The target is a bacterial sensory transduction regulator family protein from Actinomycetes.

Target sequence: MRVEAFVCRKPDENHEGVYRFLLNRNRRLYGVAYTLDNVGDIYLVGRMSLASVDAEEIDRVLGQVLEAVDSDFNTLLELGFRSSIQKSGNGGCRAVNR

Starting antibody Fv, numbered sequentially along each chain: VH: QVQLQQSGPELVRPGVSVKISCKGSGHTSTFKSIHWVRQSHVKSLEWIGVIWRNVDYKNYNQRFKGKATMTVDKSSSTAYLELARLTSEDSAIYYCSRLGAYPPGDSNYWGQGTTLTVSS VL: DIMLTQSPLSLPVSLGDQASISCRSSQGLLNSNGINLLEWYLQKPGQSPKLLIYKASNRASGVPDRFSGSGSGTDFILKISRVEAEDLGVYYCFQVLRYPYTFGGGTKLEIK

All structures and binding effects described here come from computation, not from measurement.

Q: Heavy-chain Pro104, in CDR-H3, only grazes the target's Arg82. What does P104D do?

A: Predicted affinity rises, and this mutant becomes the running best. Asp104 forms a salt bridge with target Lys87, and the backbone of heavy-chain Leu99 gains a hydrogen bond to Arg82, although light-chain Ile35 loses contact with target Ser83. The likely benefit is a negative charge beside a basic stretch of the target.

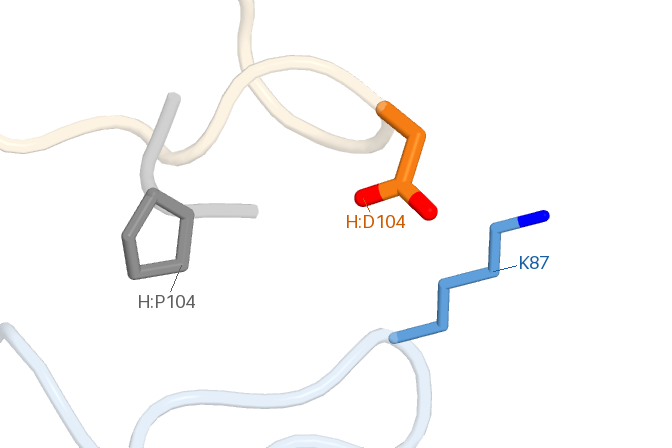
Heavy-chain P104D near target Lys87, with the old binder laid onto the new pose, the old side chain in gray, the new one in orange and target residues in blue. In every panel, a dashed line is a polar contact in that particular model; the text goes by what most predictions agree on, which may be fewer bonds.

Q: Heavy-chain Gly100 in CDR-H3 brushes target Arg82, while light-chain Glu39 in CDR-L1 forms a salt bridge with it. How does G100F/E39N fare?

A: Predicted binding is far weaker, and the complex cannot be modelled reliably. Asparagine lacks the charge that paired with Arg82, and phenylalanine may not fit where glycine sat. Either change could be responsible.

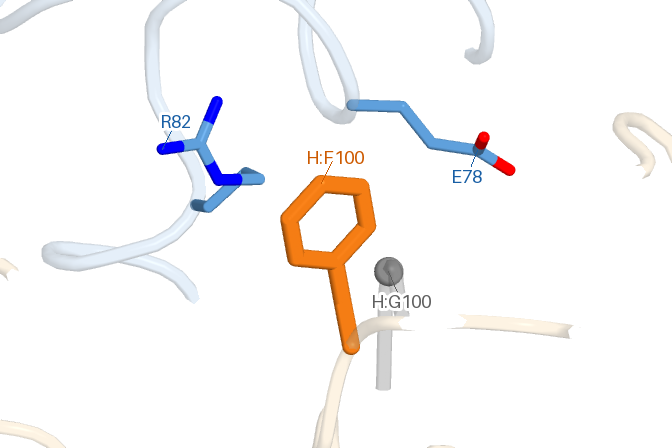
Heavy-chain G100F with target Glu78 and Arg82.

Q: Heavy-chain Tyr57 in CDR-H2 lies against target Arg20, Phe21 and Leu79 and hydrogen-bonds to the backbone of Gly17. What if it changes along with light-chain Glu39, the partner of target Arg82, in Y57V/E39W?

A: This mutant comes out far behind in the prediction. No dependable binding geometry emerges, so the cause is uncertain. Valine probably covers less of the target's helices than a ring does, while tryptophan puts uncharged bulk in place of a salt bridge.

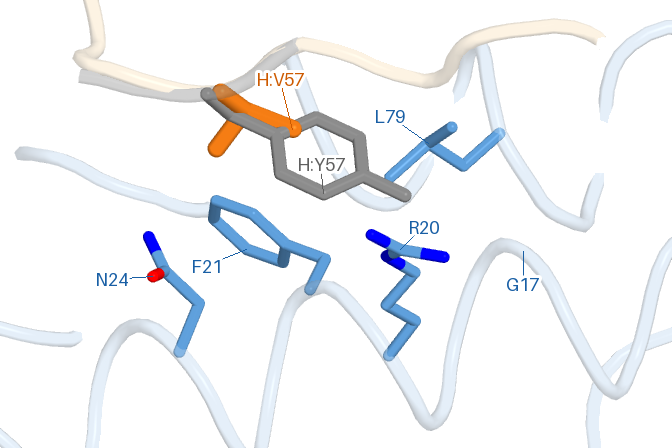
Heavy-chain Y57V, laid onto the earlier design's pose, with target Gly17, Arg20, Phe21, Asn24 and Leu79.

Q: Heavy-chain Lys32 in CDR-H1 has marginal contact with target Asn74 and Glu78, and light-chain Leu37 in CDR-L1 rests against target Glu13. What comes of K32N/L37A?

A: Predicted affinity falls. Asn32 only skims Asn74, and Ala37 scarcely reaches target Glu13 and Ser83. Light-chain Asn31 and Asn33 lose their hydrogen bonds to target Ser83 and Asp12, respectively, though their loop gains some packing. These losses suggest that alanine unsettles CDR-L1, but the pair cannot separate the two changes.

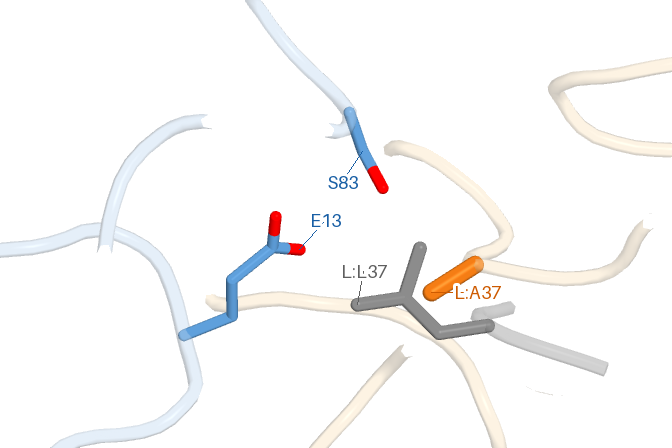
Light-chain L37A with target Glu13 and Ser83.

Q: What happens when light-chain Leu37, which leans on target Glu13, changes alone in L37V?

A: The change is expected to reduce affinity. Val37 makes only faint contact with target Glu13 and Ser83. Heavy-chain Tyr57 picks up target Asn24, but heavy-chain Asp104 loses its salt bridge to target Lys87. Since valine is also hydrophobic, leucine's particular length and shape seem to matter.

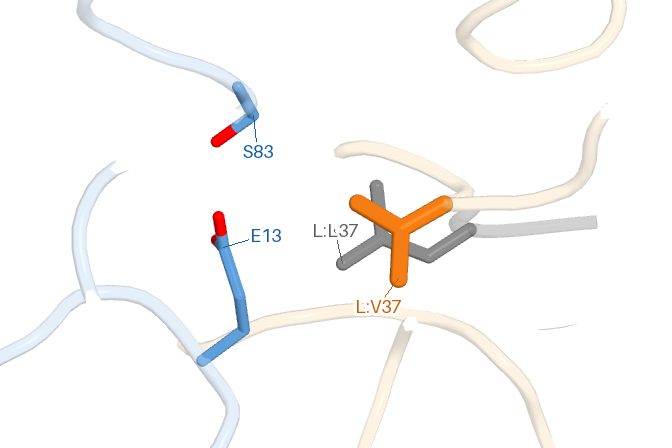
Light-chain L37V beside target Glu13 and Ser83.

Q: In CDR-H2, heavy-chain Trp52 covers target Thr75, Glu78 and Leu79, and heavy-chain Asn59 just reaches target Arg20. What is the effect of W52F/N59T?

A: Predicted binding is stronger, and both changes join P104D in the running best. Phe52 covers the same helical patch, and Thr59 stays peripheral. Heavy-chain Tyr57 gains contact with target Asn24, and light-chain Arg98 with target Asn14. However, Tyr57 loses its bond to target Gly17, and heavy-chain Asp56 its bonds to target Asn24 and Arg28. The smaller ring may settle more easily, but this mixed exchange does not clearly explain the gain, and neither change can take sole credit.

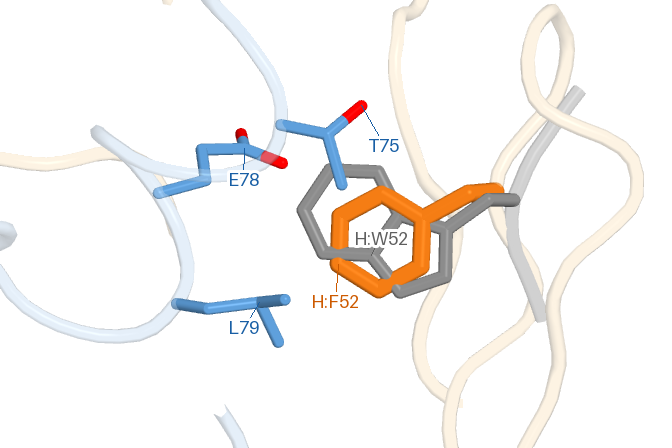
Heavy-chain W52F with target Thr75, Glu78 and Leu79.

Q: Heavy-chain Phe31 in CDR-H1 has no consistent contact with the target. How does F31S compare?

A: Predicted affinity hardly moves, so the running best stands. Ser31 hydrogen-bonds to target Glu78, and heavy-chain Asn54 and Asp56 engage target Thr75 and Arg28. Meanwhile heavy-chain Arg98 loses its salt bridge to Glu78, and heavy-chain Tyr102 leaves target Arg82. Gains and losses appear to cancel.

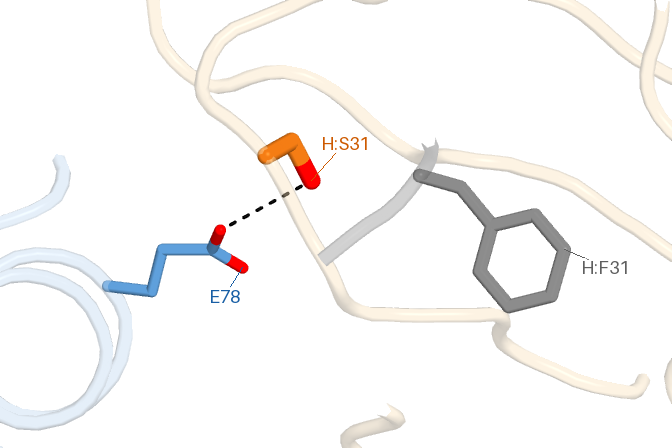
Heavy-chain F31S near target Glu78, with the old binder laid onto the new pose.

Q: Heavy-chain Val55 in CDR-H2 sits against target Phe21 and Thr75. What does V55Y bring?

A: The mutant comes out about level in the prediction and is not kept. Tyr55 instead meets target Arg25 and Ser71, hydrogen-bonding to both, and heavy-chain Asn54 bonds to the Ser71 backbone. Polar groups must shed water to pair up, so these bonds may only repay the lost packing.

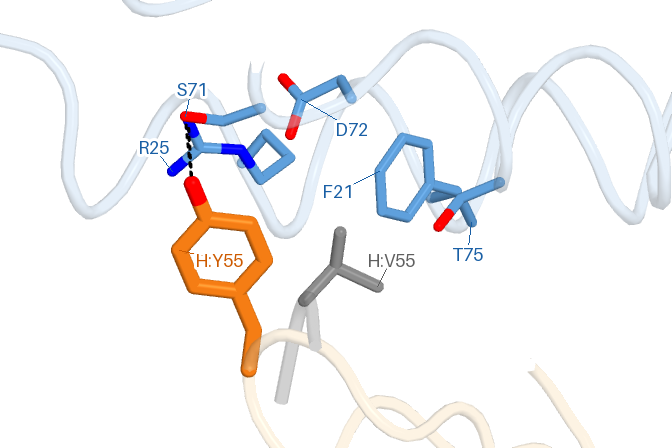
Heavy-chain V55Y with target Phe21, Arg25, Ser71, Asp72 and Thr75.

Q: Heavy-chain Tyr57 now rests on target Phe21 and Asn24, and light-chain Leu37 on target Glu13. What follows from Y57A/L37P?

A: Predicted affinity falls steeply, and the antibody has no trustworthy placement on the target. Alanine removes the aromatic surface, while proline restricts the backbone and may distort CDR-L1. How much each contributes is unknown.

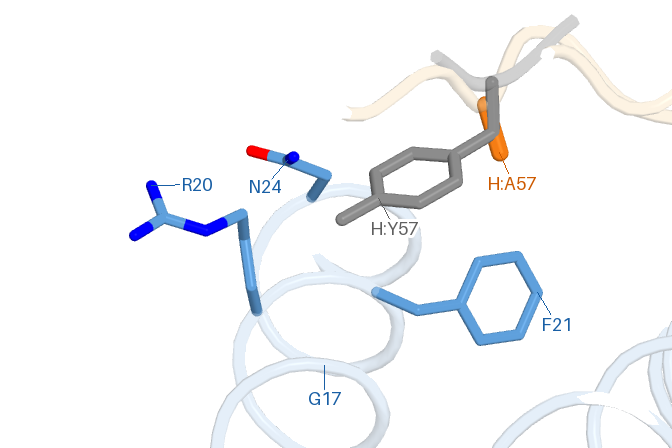
Heavy-chain Y57A with target Gly17, Arg20, Phe21 and Asn24.

Q: Light-chain Arg98 in CDR-L3 lies alongside target Asn14. How does R98Q turn out?

A: Predicted binding is much the same, and arginine stays. Gln98 only brushes Asn14, and heavy-chain Tyr102 loses contact with target Arg82. This arginine has no salt bridge to the target, which may be why its charge is dispensable.

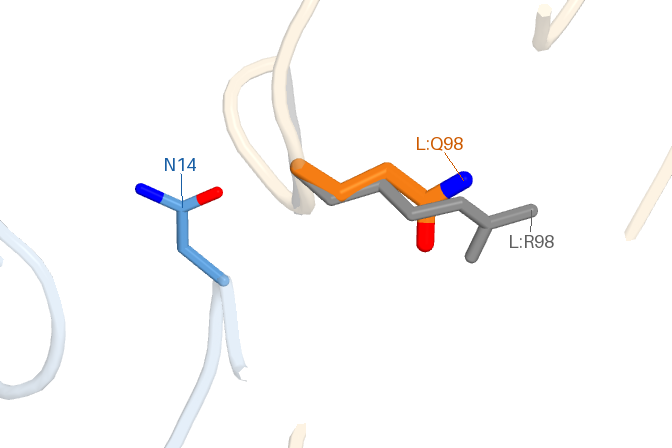
Light-chain R98Q beside target Asn14.

Q: Heavy-chain Tyr57 contacts target Phe21 and Asn24, while light-chain Lys55 in CDR-L2 touches target Ser83 and hydrogen-bonds to its backbone. What does Y57M/K55F do?

A: The pair is expected to reduce affinity greatly. Met57 contacts target Phe21 and Leu79, and Phe55 stays against Ser83 without the hydrogen bond. Among other shifts, target Arg82 loses its bond to heavy-chain Leu99 and gains one to light-chain Tyr101. Flexible methionine may be a poor substitute for a flat ring, or phenylalanine may suit its polar surroundings badly.

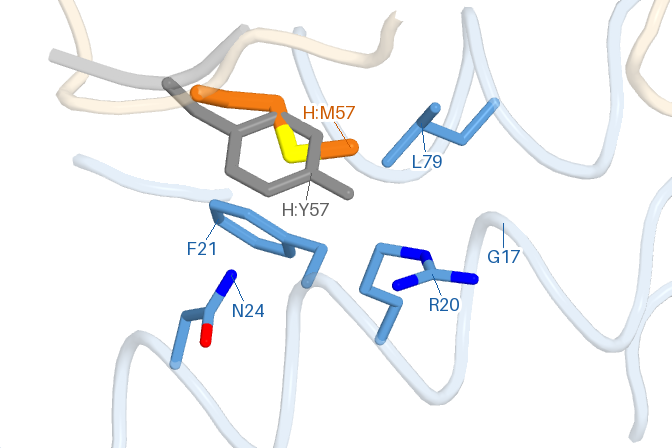
Heavy-chain Y57M with target Gly17, Arg20, Phe21, Asn24 and Leu79.

Q: Heavy-chain Tyr57 lies on target Phe21 and Asn24, and light-chain Ser32 in CDR-L1 holds the backbone of target Asp12 through both its own backbone and its hydroxyl. What about Y57W/S32Q?

A: Predicted affinity holds roughly steady, and neither change is carried forward. Trp57 keeps tyrosine's contacts and adds target Leu79. Gln32 retains the bond between backbones, loses the side-chain bond and reaches target His15. Set against the valine, alanine and methionine mutants, this suggests that position 57 prefers an aromatic ring, although every one of these mutants carries a second change.

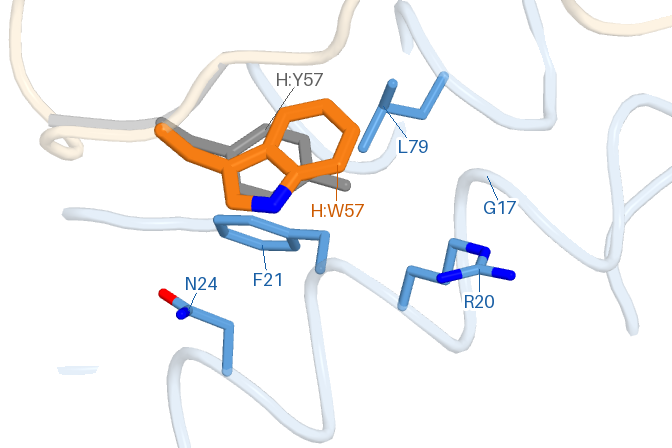
Heavy-chain Y57W with target Gly17, Arg20, Phe21, Asn24 and Leu79.

Q: Light-chain Leu97 in CDR-L3 shares a backbone-to-backbone hydrogen bond with target Asn14. Where does L97W land?

A: It roughly ties with the running best in the prediction and is set aside. The backbone bond survives, Trp97 reaches target Glu13, and light-chain Ile35 meets target Ser83. Light-chain Ser32, however, lets go of target Asp12, so the larger side chain seems to trade one hold on this target loop for another.

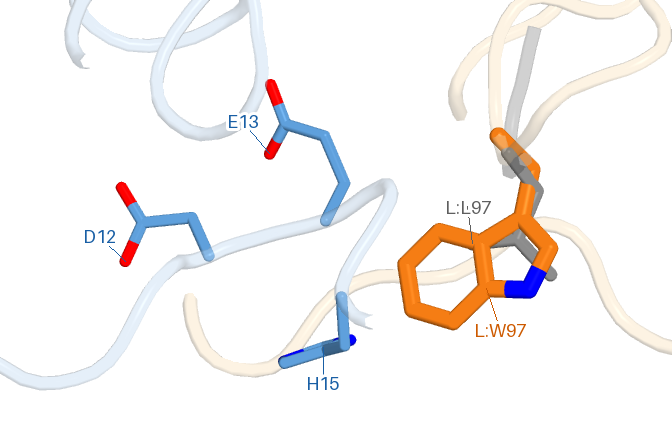
Light-chain L97W with target Asp12, Glu13 and His15.

Q: Light-chain Leu37 sits next to target Glu13. What is the result of L37F?

A: Predicted binding is much weaker. Phe37 contacts target Arg82 and Ser83 as well as Glu13. Across the interface, heavy-chain Asp56 regains target Arg28, and heavy-chain Tyr57 exchanges target Asn24 for Gly17. The added contacts do not explain the loss, but the ring may crowd Arg82 and shift the antibody. With valine also behind, this site appears closely fitted to leucine.

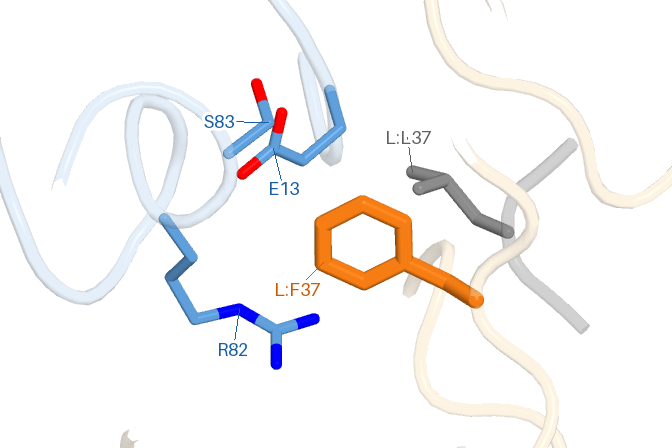
Light-chain L37F with target Glu13, Arg82 and Ser83.

Q: Light-chain Lys55 lies against target Ser83 and donates a hydrogen bond to its backbone. How does K55H fare?

A: Little difference in affinity is predicted, and lysine is retained. His55 keeps the contact without the bond, and heavy-chain Tyr102 leaves target Arg82. The bond therefore seems to count for little, and its loss alone is unlikely to explain the Y57M/K55F result.

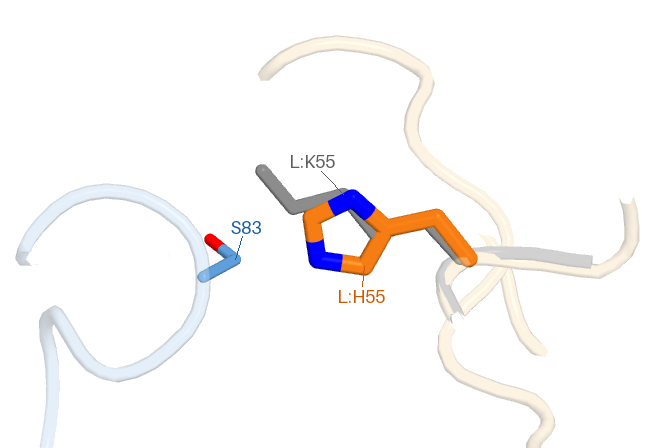
Light-chain K55H beside target Ser83.

Q: Heavy-chain Ser33 in CDR-H1 hydrogen-bonds to target Glu78, and light-chain Asn31 in CDR-L1 to target Glu13 and Ser83. What happens with S33G/N31G?

A: The mutant comes out behind in the prediction. Gly33 still bonds to Glu78 through its backbone, but Gly31 merely grazes target Asp12. New contacts elsewhere, including a bond from light-chain Ser32 to target His15, apparently fail to compensate. Losing the asparagine that links two target segments is a plausible cause, though either glycine could also loosen its loop.

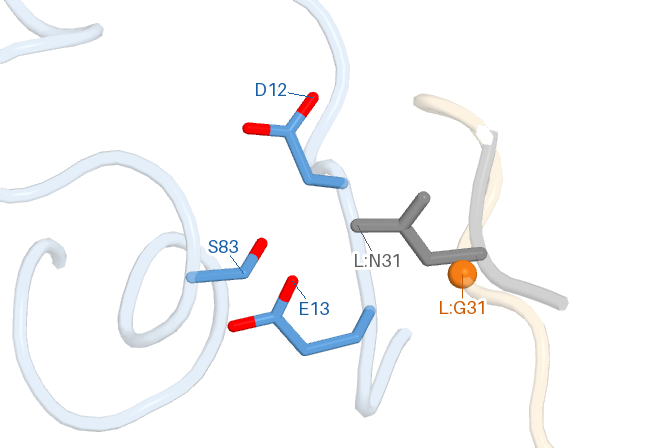
Light-chain N31G with target Asp12, Glu13 and Ser83.

Q: Heavy-chain Lys32 makes only glancing contact with target Asn74 and Glu78. What does K32N do on its own?

A: It is expected to enhance affinity and enters the running best. Asn32 hydrogen-bonds to target Thr75 and Glu78. Heavy-chain Asp106 gains a salt bridge to target Lys87, while heavy-chain Tyr102 loses contact with target Arg82. The short amide probably meets this helix more neatly than a long, flexible lysine. The earlier loss with K32N/L37A now points toward L37A, although that mutant also lacked W52F/N59T.

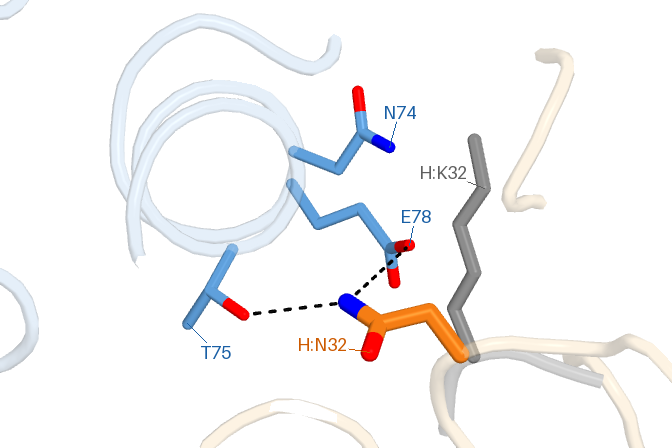
Heavy-chain K32N with target Asn74, Thr75 and Glu78.

The best design overall carries heavy-chain K32N/W52F/N59T/P104D and an unchanged light chain. It comes out far ahead of the start in the prediction, and its interface is modelled with confidence.

Final sequence: VH: QVQLQQSGPELVRPGVSVKISCKGSGHTSTFNSIHWVRQSHVKSLEWIGVIFRNVDYKTYNQRFKGKATMTVDKSSSTAYLELARLTSEDSAIYYCSRLGAYPDGDSNYWGQGTTLTVSS VL: DIMLTQSPLSLPVSLGDQASISCRSSQGLLNSNGINLLEWYLQKPGQSPKLLIYKASNRASGVPDRFSGSGSGTDFILKISRVEAEDLGVYYCFQVLRYPYTFGGGTKLEIK

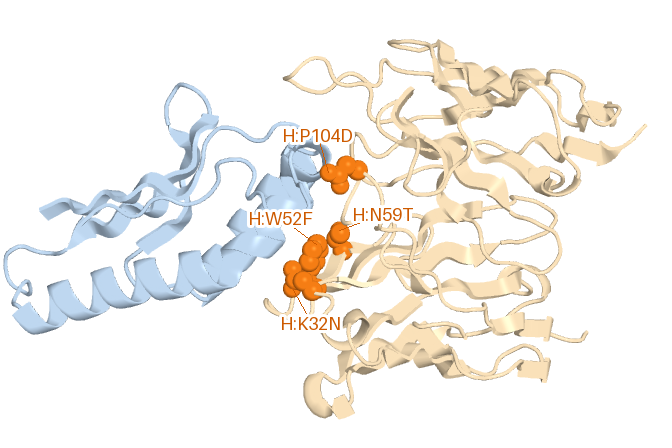
The whole final complex, with the target in pale blue, the binder in pale orange and side chains that differ from the start as orange spheres.

For this target, the predictions favor polar and charged partners along the stretch from Thr75 to Lys87. Short hydrogen-bonding side chains, heavy-chain Asn32 and Ser33, join heavy-chain Arg98 around target Glu78. Target Arg82 pairs with light-chain Glu39 and the backbone of heavy-chain Leu99 and Gly100. An acidic CDR-H3 suits target Lys87, whose partner in the final model is heavy-chain Asp106.

They also favor aromatic rings on the target's helices: heavy-chain Phe52, introduced together with Thr59, over target Thr75, Glu78 and Leu79, and tyrosine or perhaps tryptophan at heavy-chain 57 against target Phe21 and Asn24. The target loop from Asp12 to Asn14 is held by hydrogen bonds from light-chain Asn31, Ser32 and Asn33 and the CDR-L3 backbone, with light-chain Leu37 alongside.

The clearest thing to avoid is a smaller or bulkier residue at light-chain 37. On the less certain evidence of paired changes, the predictions also disfavor removing the charge at light-chain 39, the ring at heavy-chain 57 or the amide at light-chain 31, and adding bulk at heavy-chain 100. Heavy-chain 31 and 55 and light-chain 97 and 98 tolerate the substitutions tried, but new contacts that displace existing ones bring no clear rise in predicted affinity.